Mutating a minibinder against a bacterial cupin

A phenylalanine in a surface loop of the target, a cupin from Pseudomonadota, offered the binder both an aromatic ring to lean on and backbone to pair with. The binder was a 63-residue minibinder. All structures and binding outcomes here were computed, and none was measured.

Target sequence: MRPFMLTTSLLLATTGTLMAQDPKAGHAMRADQLQWGAAPSVLPKGAQLAVLSGDPSKTGPFTIRLKAPADYKIPAHSHPTAERVTVISGEFNFGMGDKLDQAKAEKLASGGFVDLPANMNHFAFMGPETVVQIDSEGPFVIKYANPADDPSKSQ

Starting binder: MKSPYASVRISKKTYEKAARLAKGKGTEEDLKEVKKEAKRNAKKKKKGIPSEPDEAYVFVKIR

Folding the sequences together gives this model.
Amino acid sequence: MRPFMLTTSLLLATTGTLMAQDPKAGHAMRADQLQWGAAPSVLPKGAQLAVLSGDPSKTGPFTIRLKAPADYKIPAHSHPTAERVTVISGEFNFGMGDKLDQAKAEKLASGGFVDLPANMNHFAFMGPETVVQIDSEGPFVIKYANPADDPSKSQ
Amino acid sequence: MKSPYASVRISKKTYEKAARLAKGKGTEEDLKEVKKEAKRNAKKKKKGIPSEPDEAYVFVKIR
């Protein structure tokens, strides 16, 4: 392979990176290019988060993925915007209400989709390790239906 | 594993601003005030100062 770095010459500017390998060049990302990190402490421990597009800390649309470990549970909570959830892998169990109730959950497998309404309390739990993609609008906000369910509280 | 975002407590008044921003109805001043309260509350938590009762948490970028 000839390094195109020499053709960018002054060796400073243009980089020899193939455009297909640079996720910024077209916002295209292969699954193996996702940059996973720990989810913020407002979510129960063990979840990981990757950003595909936008920025959930800023205004405007964003796309993230959440990787939840086996048996992960998210207590009832809401957002000020709708949350569009697509199941990438695993099983996404969800329901509406102020209390996580596994008997009332609906199960979605890979390829499943749900649009969770703004300001409506919902809960989720996973059996196996599960990856979901979430589309919404930032700044992303989470409000637990019951403050005692907030996993980030150490008061 | 390192988190790209923190979650920071916000008051009810600031929640309403964040909600307007997310719906595309907020102003630049609304965003500034959300960030200001989030920064202030993150500082209080770091110092161990008791916080007001939570209304919600907002994502803020680390770095």
């Amino acid at each position: 392979m000839r390094p195109f770095m020499l053709t960018t010459s002054l060796l400073l500017a243009t980089t020899g990176t193939l455009m297909a390998q640079d996720p910024k060049a077209g916002h295209a990302m292969r699954a193996d290019q996702l940059q996973w990190g720990a989810a913020p402490s407002v979510l129960p421990k063990g979840a990981q988060l990757a950003v595909l597009s936008g920025d959930p800390s800023k205004t405007g649309p964003f796309t993230i993925r959440l990787k939840a470990p086996a048996d992960y549970k998210i207590p009832a909570h809401s957002h000020p915007t709708a949350e569009r959830v697509t199941v990438i892998s695993g099983e996404f169990n969800f329901g509406m209400g102020d209390k996580l109730d596994q008997a009332k959950a609906e199960k979605l497998a890979s390829g499943g989709f749900v649009d969770l309404p703004a300001n409506m309390n919902h809960f989720a739990f996973m059996g196996p390790e599960t990856v979901v993609q979430i589309d919404s609008e930032g700044p992303f906000v989470i409000k637990y239906a019951n403050p005692a369910d907030d996993p980030s509280k150490s008061q | 594993m390192k988190s790209p975002y923190a979650s920071v407590r916000i008051s009810k008044k600031t929640y309403e601003k964040a909600a307007r921003l997310a719906k595309g109805k907020g102003t630049e001043e609304d965003l500034k005030e959300v960030k200001k309260e989030a920064k202030r509350n993150a500082k209080k938590k770091k110092k161990g100062i008791p916080s007001e009762p939570d209304e919600a948490y907002v994502f803020v970028k680390i770095r």

That phenylalanine was the target's F140. In the starting model, the binder's second strand lay beside it, with backbone hydrogen bonds from binder F59 to target F140 and from binder Y57 to target I142. The binder's N-terminus and first strand met the target loops around A38 and D55, while its first helix rested near target P80 and P139. Each trial mutated the baseline, meaning the best design so far, and was compared with it.

The first trial scored F59W, and the predicted verdict was neutral. Binder F59 had nestled among target P40, P56, F140 and I142. Tryptophan kept these contacts and the backbone hydrogen bond, and also reached target L43, L49 and I64. The hydrophobic pocket apparently had room for a larger ring without rewarding it, and the baseline kept F59.

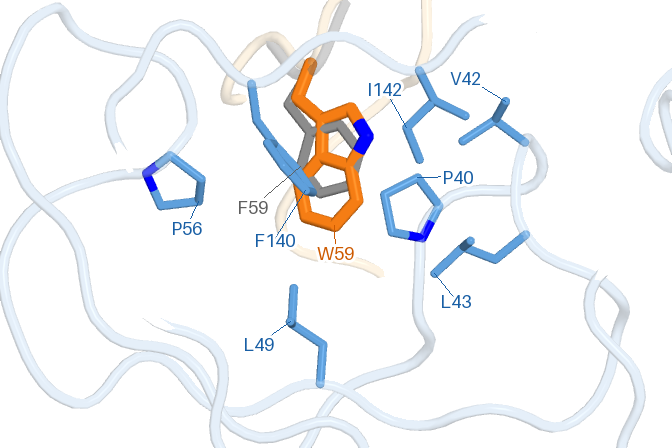
F59W among target P40, L43, L49, P56, F140 and I142, with the old side chain gray, the new one orange and target residues blue. Here and below, any dashes link polar atoms that lie close in one sampled model; the text follows the consensus of the predictions, so the two can differ.

The D54K variant was expected to bind the target less tightly than the baseline. Neither the aspartate nor the lysine made steady contact with the target from this binder loop, so the contacts did not explain the result. The charge reversal was dropped.

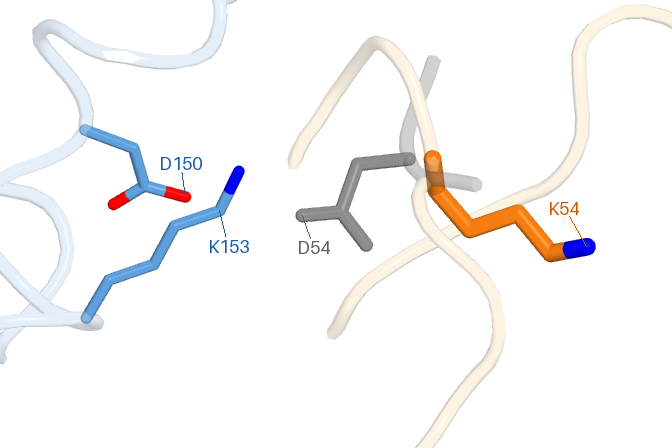
D54K with target D150 and K153.

The binder was next changed by F59R, and what followed for predicted binding was severe impairment. The variant could not be placed on the target with confidence. Arginine would bring a charge into the nonpolar pocket that had accepted either aromatic ring, and the cost of stripping water from that charge was the likely problem. F59 stayed.

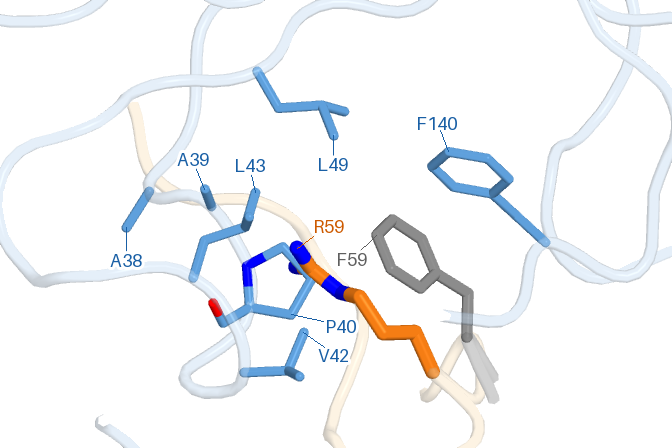
F59R laid onto the earlier design's pose, with target P40, V42, L43, L49 and F140.

For M1F+A22V, the predicted affinity class was badly compromised. Binder M1 had lain against target G37, A38 and Q48, while A22, in the first helix, had grazed target T81, E137, G138 and P139. The variant had no reliable modelled complex, and this trial alone could not assign the loss to either mutation. Both were discarded.

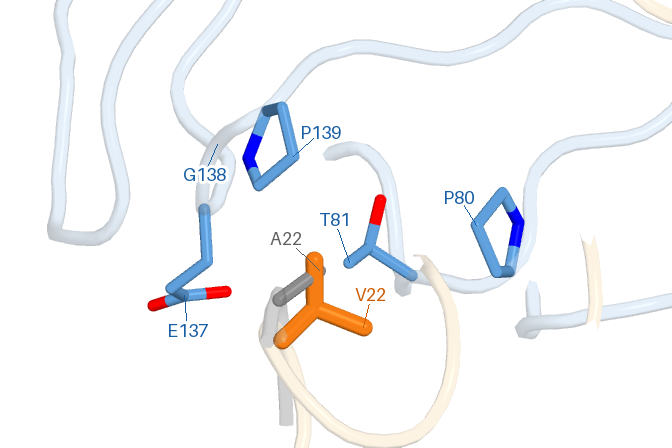
A22V with target P80, T81, E137, G138 and P139.

Scoring A22N returned a predicted loss. Where alanine had only brushed the target, asparagine pressed against target T81 and E137 and hydrogen bonded to the backbone of P139. However, binder A19 lost its contact with target P80. The larger side chain may have nudged the helix from its seat, a reminder that new contacts can come at a neighbor's expense. Alanine was retained.

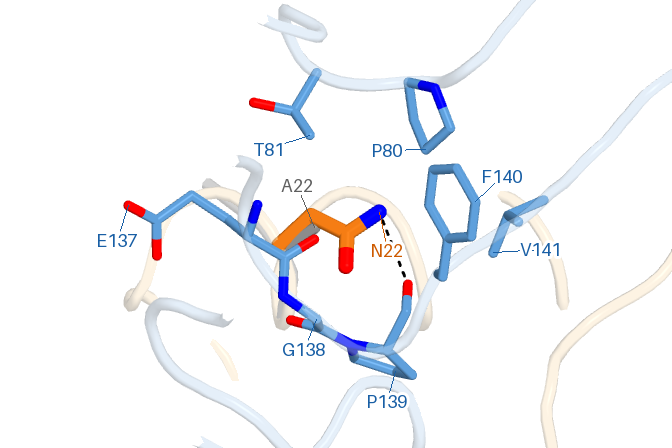
A22N with target P80, T81, E137, G138 and P139.

The I10L variant was predicted to bind more weakly than the baseline, and its placement on the target was uncertain. Binder I10, in the first strand, had made only glancing contact with target V141, too little to account for the result. Beta-branched residues such as isoleucine suit strands, so the effect may have arisen within the binder's fold. I10 was kept.

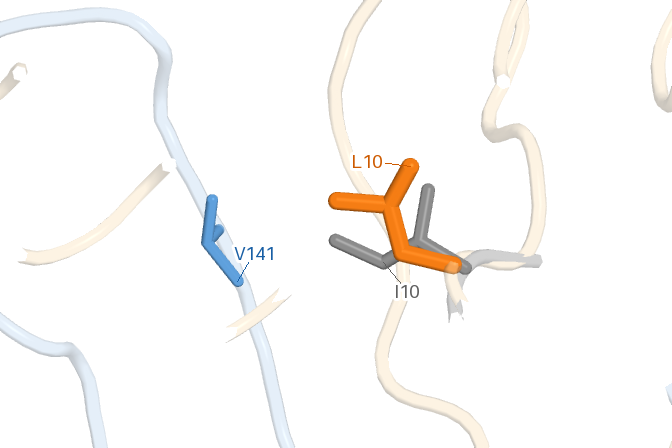
I10L with target V141.

The binder was then changed by K23Q, and the computed consequence was enhanced binding. Lysine, in the first helix, had hovered at the edge of target P80, T81 and N119. Glutamine hydrogen bonded to the backbone of P80, although binder Y15 gave up its hydrogen bond to target N119. A neutral amide is a good partner for exposed backbone, which plausibly explained the gain. K23Q entered the baseline.

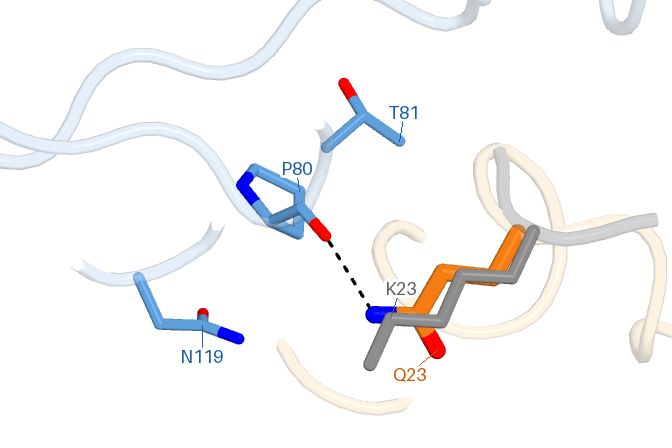
K23Q with target P80, T81 and N119.

The predicted affinity class for Q23A+F59L was compromised. Alanine lost the hydrogen bond to target P80 and merely skimmed T81. Leucine held on to target P40, P56 and F140, including the backbone hydrogen bond, but no longer reached I142. Elsewhere, binder M1 gained contact with target A38, and binder K45 lost a hydrogen bond it had made to target S41 in the baseline. Either mutation could have been responsible, and neither was kept.

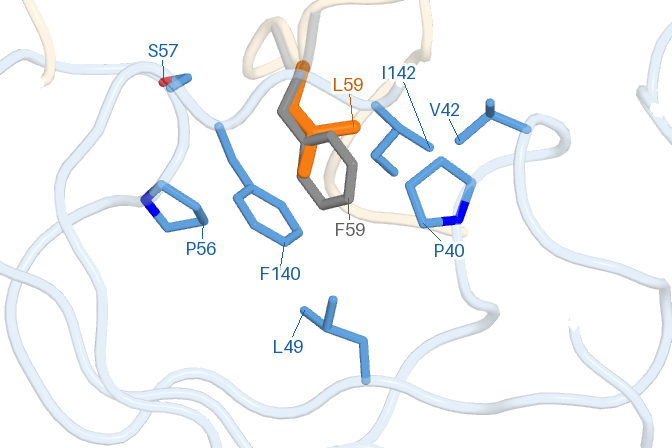
F59L with target P40, P56, F140 and I142.

A22V was scored on its own, and the verdict was a large predicted loss. The alanine's light contacts with target P80, T81 and E137 through P139 gave way to a model with no dependable binding arrangement. Valine alone was therefore enough to do harm like that seen with M1F+A22V, leaving the effect of M1F unknown. Together with A22N, this suggested a gap too tight for larger side chains. A22 stayed.

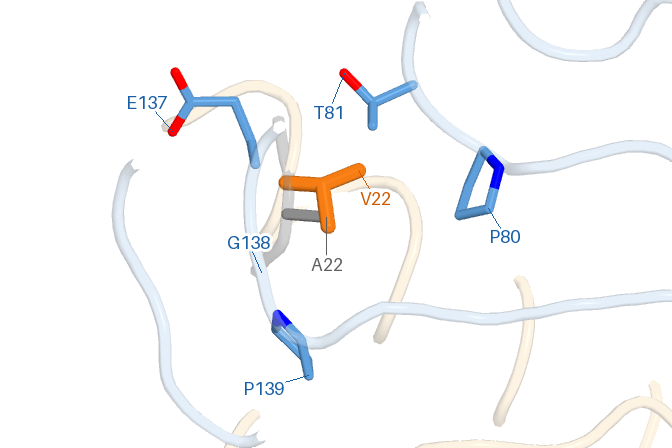
A22V on its own, with target P80, T81, E137, G138 and P139.

The K61R variant was expected to bind about as well as the baseline. Arginine preserved the lysine's salt bridge to target D55, so either positive side chain seemed to serve. Binder M1 lost contact with target G37 and Q48, and binder K2 lost its backbone hydrogen bond to target A38, with no evident net cost. The baseline kept K61.

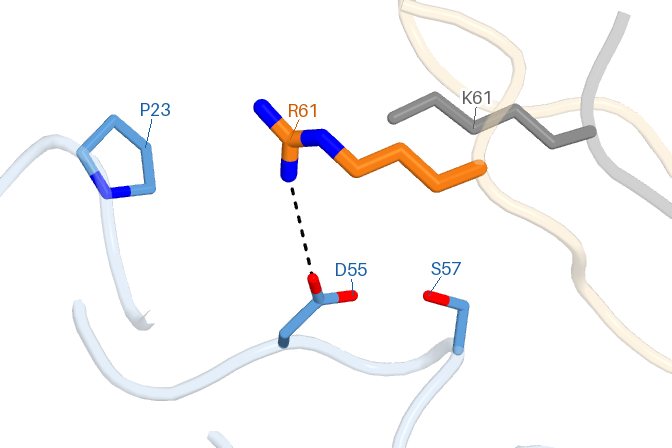
K61R with target P23, D55 and S57.

Changing the binder by L21K impaired predicted binding. Leucine, in the first helix, had rested on target T59 and P139, whereas lysine found no lasting partner. Binder M1, Y15 and L31 picked up contacts with target A38, N119 and P139, respectively, and binder K45 lost its bond to target S41. The proline ring probably favored leucine's nonpolar cover over a charged side chain, and L21 remained.

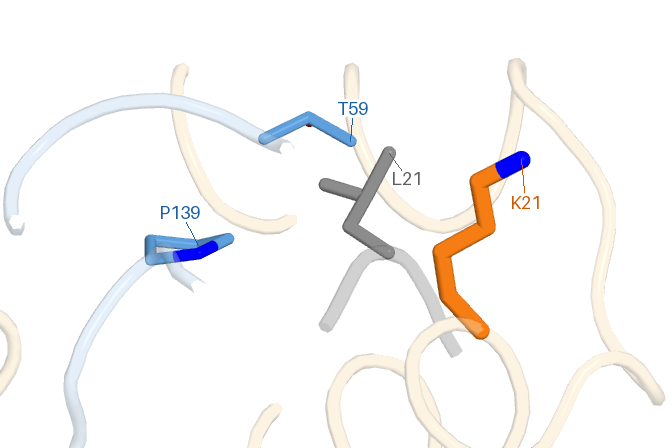
L21K with target T59 and P139.

Y5R fell in the compromised class for predicted affinity. Binder Y5 had spread across target L49, V51, D55, P56 and S57 while hydrogen bonding to D55. Arginine formed a salt bridge with D55 and touched P40, but abandoned the rest of that patch. Binder K2 and S3 also let go of target A38, though binder V58 gained contact with target P139. The salt bridge apparently could not replace the tyrosine's close fit, so Y5 stayed.

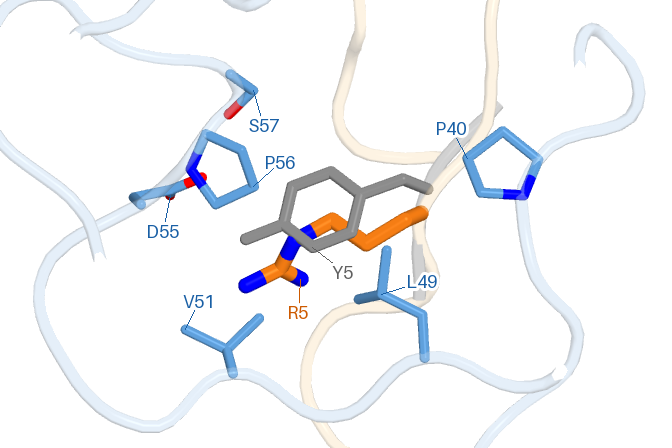
Y5R with target P40, L49, V51, D55, P56 and S57.

Scoring Y15K gave a verdict of predicted loss. From the binder's first helix, tyrosine had covered target P80, V141 and K143. Lysine touched only K143, leaving the nonpolar pair uncovered and bringing like charges together. Both effects may have contributed, and the mutation was set aside.

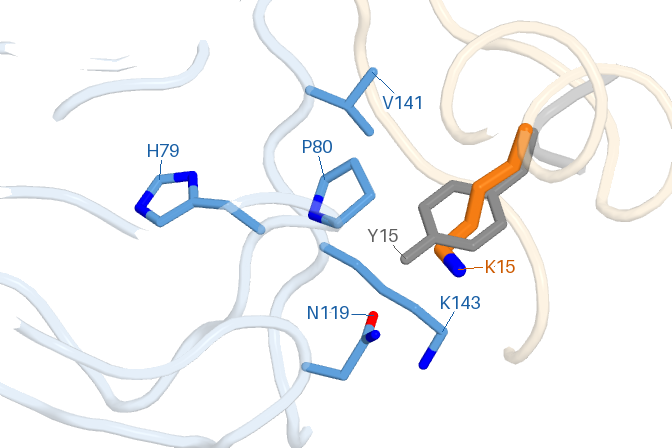
Y15K with target P80, V141 and K143.

The Y5W+Q23D variant was expected to bind far less tightly than the baseline, and no trustworthy complex emerged for it. Tryptophan lacks the hydroxyl that tyrosine could offer target D55. Aspartate is shorter than glutamine and, when charged, cannot donate a side-chain hydrogen bond to the backbone of target P80. Both explanations were plausible, but the trial could not separate them, and the pair was dropped.

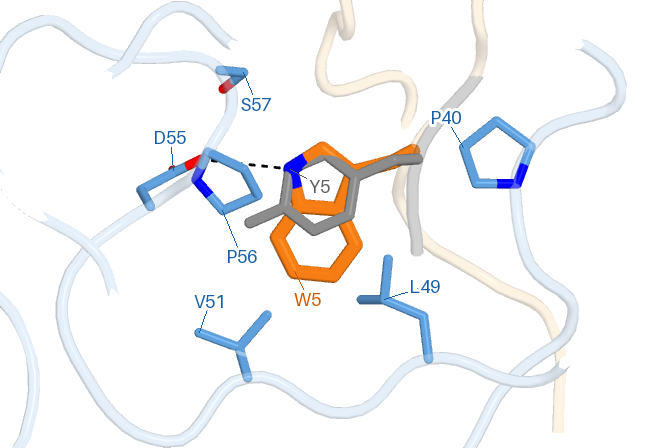
Y5W with target P40, L49, V51, D55, P56 and S57.

The binder was changed by L31E+I49V, and what followed was a predicted enhancement. Neither original residue had steady target contact. Glutamate, in the binder's second helix, just grazed target T59, while valine, in a loop, stayed out of contact. Binder L21 lost its own contact with target T59. These small shifts explained little, and neither mutation could be credited separately. Both joined the baseline.

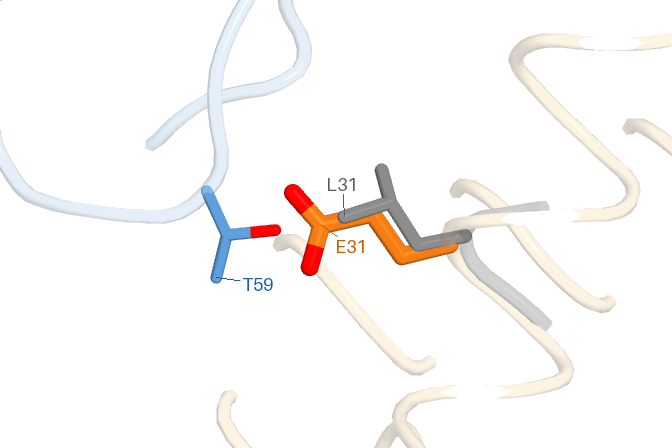
L31E with target T59.

For K45Q, the predicted affinity class was improved. Lysine, in the binder's second helix, had hydrogen bonded to target S41, whereas glutamine made no persistent target contact. The bond was evidently dispensable, but the contacts gave no reason for the gain. K45Q was carried forward.

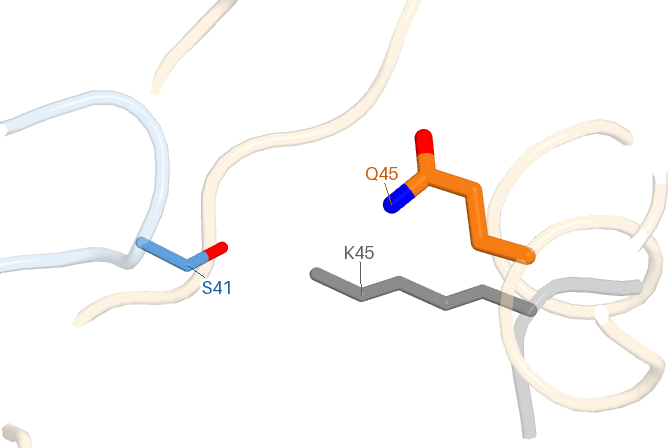
K45Q with target S41.

The best design overall carried K23Q+L31E+K45Q+I49V. It was predicted to bind far better than the starting binder, and its interface was modelled with confidence.

Final binder: MKSPYASVRISKKTYEKAARLAQGKGTEEDEKEVKKEAKRNAKKQKKGVPSEPDEAYVFVKIR

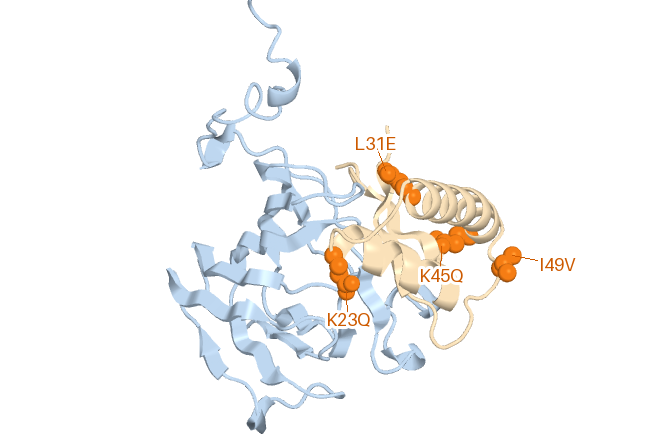
The final complex, with the target pale blue, the binder pale orange and side chains that differ from the start as orange spheres.

For this target, the predictions favored a binder strand paired with the backbone of target F140 and I142, with an aromatic residue at binder position 59 filling the pocket beside target P40 and P56. They favored tyrosine at binder position 5 over target L49, V51 and D55, and a positive residue at position 61 opposite target D55. Binder Y57, hydrogen bonded to target D150 and S152, and binder S3 and S7, bonded to the target loop from A38 to V42, also supported the modelled interface but were never mutated.

Along the binder's first helix, the predictions favored tyrosine at 15 against target P80 and V141, leucine at 21 against target P139, a small alanine at 22, and glutamine at 23 to reach the backbone of target P80. On the periphery, they preferred I10, D54, Q45 and the E31 and V49 pair in the binder, for reasons the contacts left unclear. The changes to avoid were added bulk at binder position 22 and positive charge in place of the aromatic or nonpolar side chains at 5, 15, 21 and 59.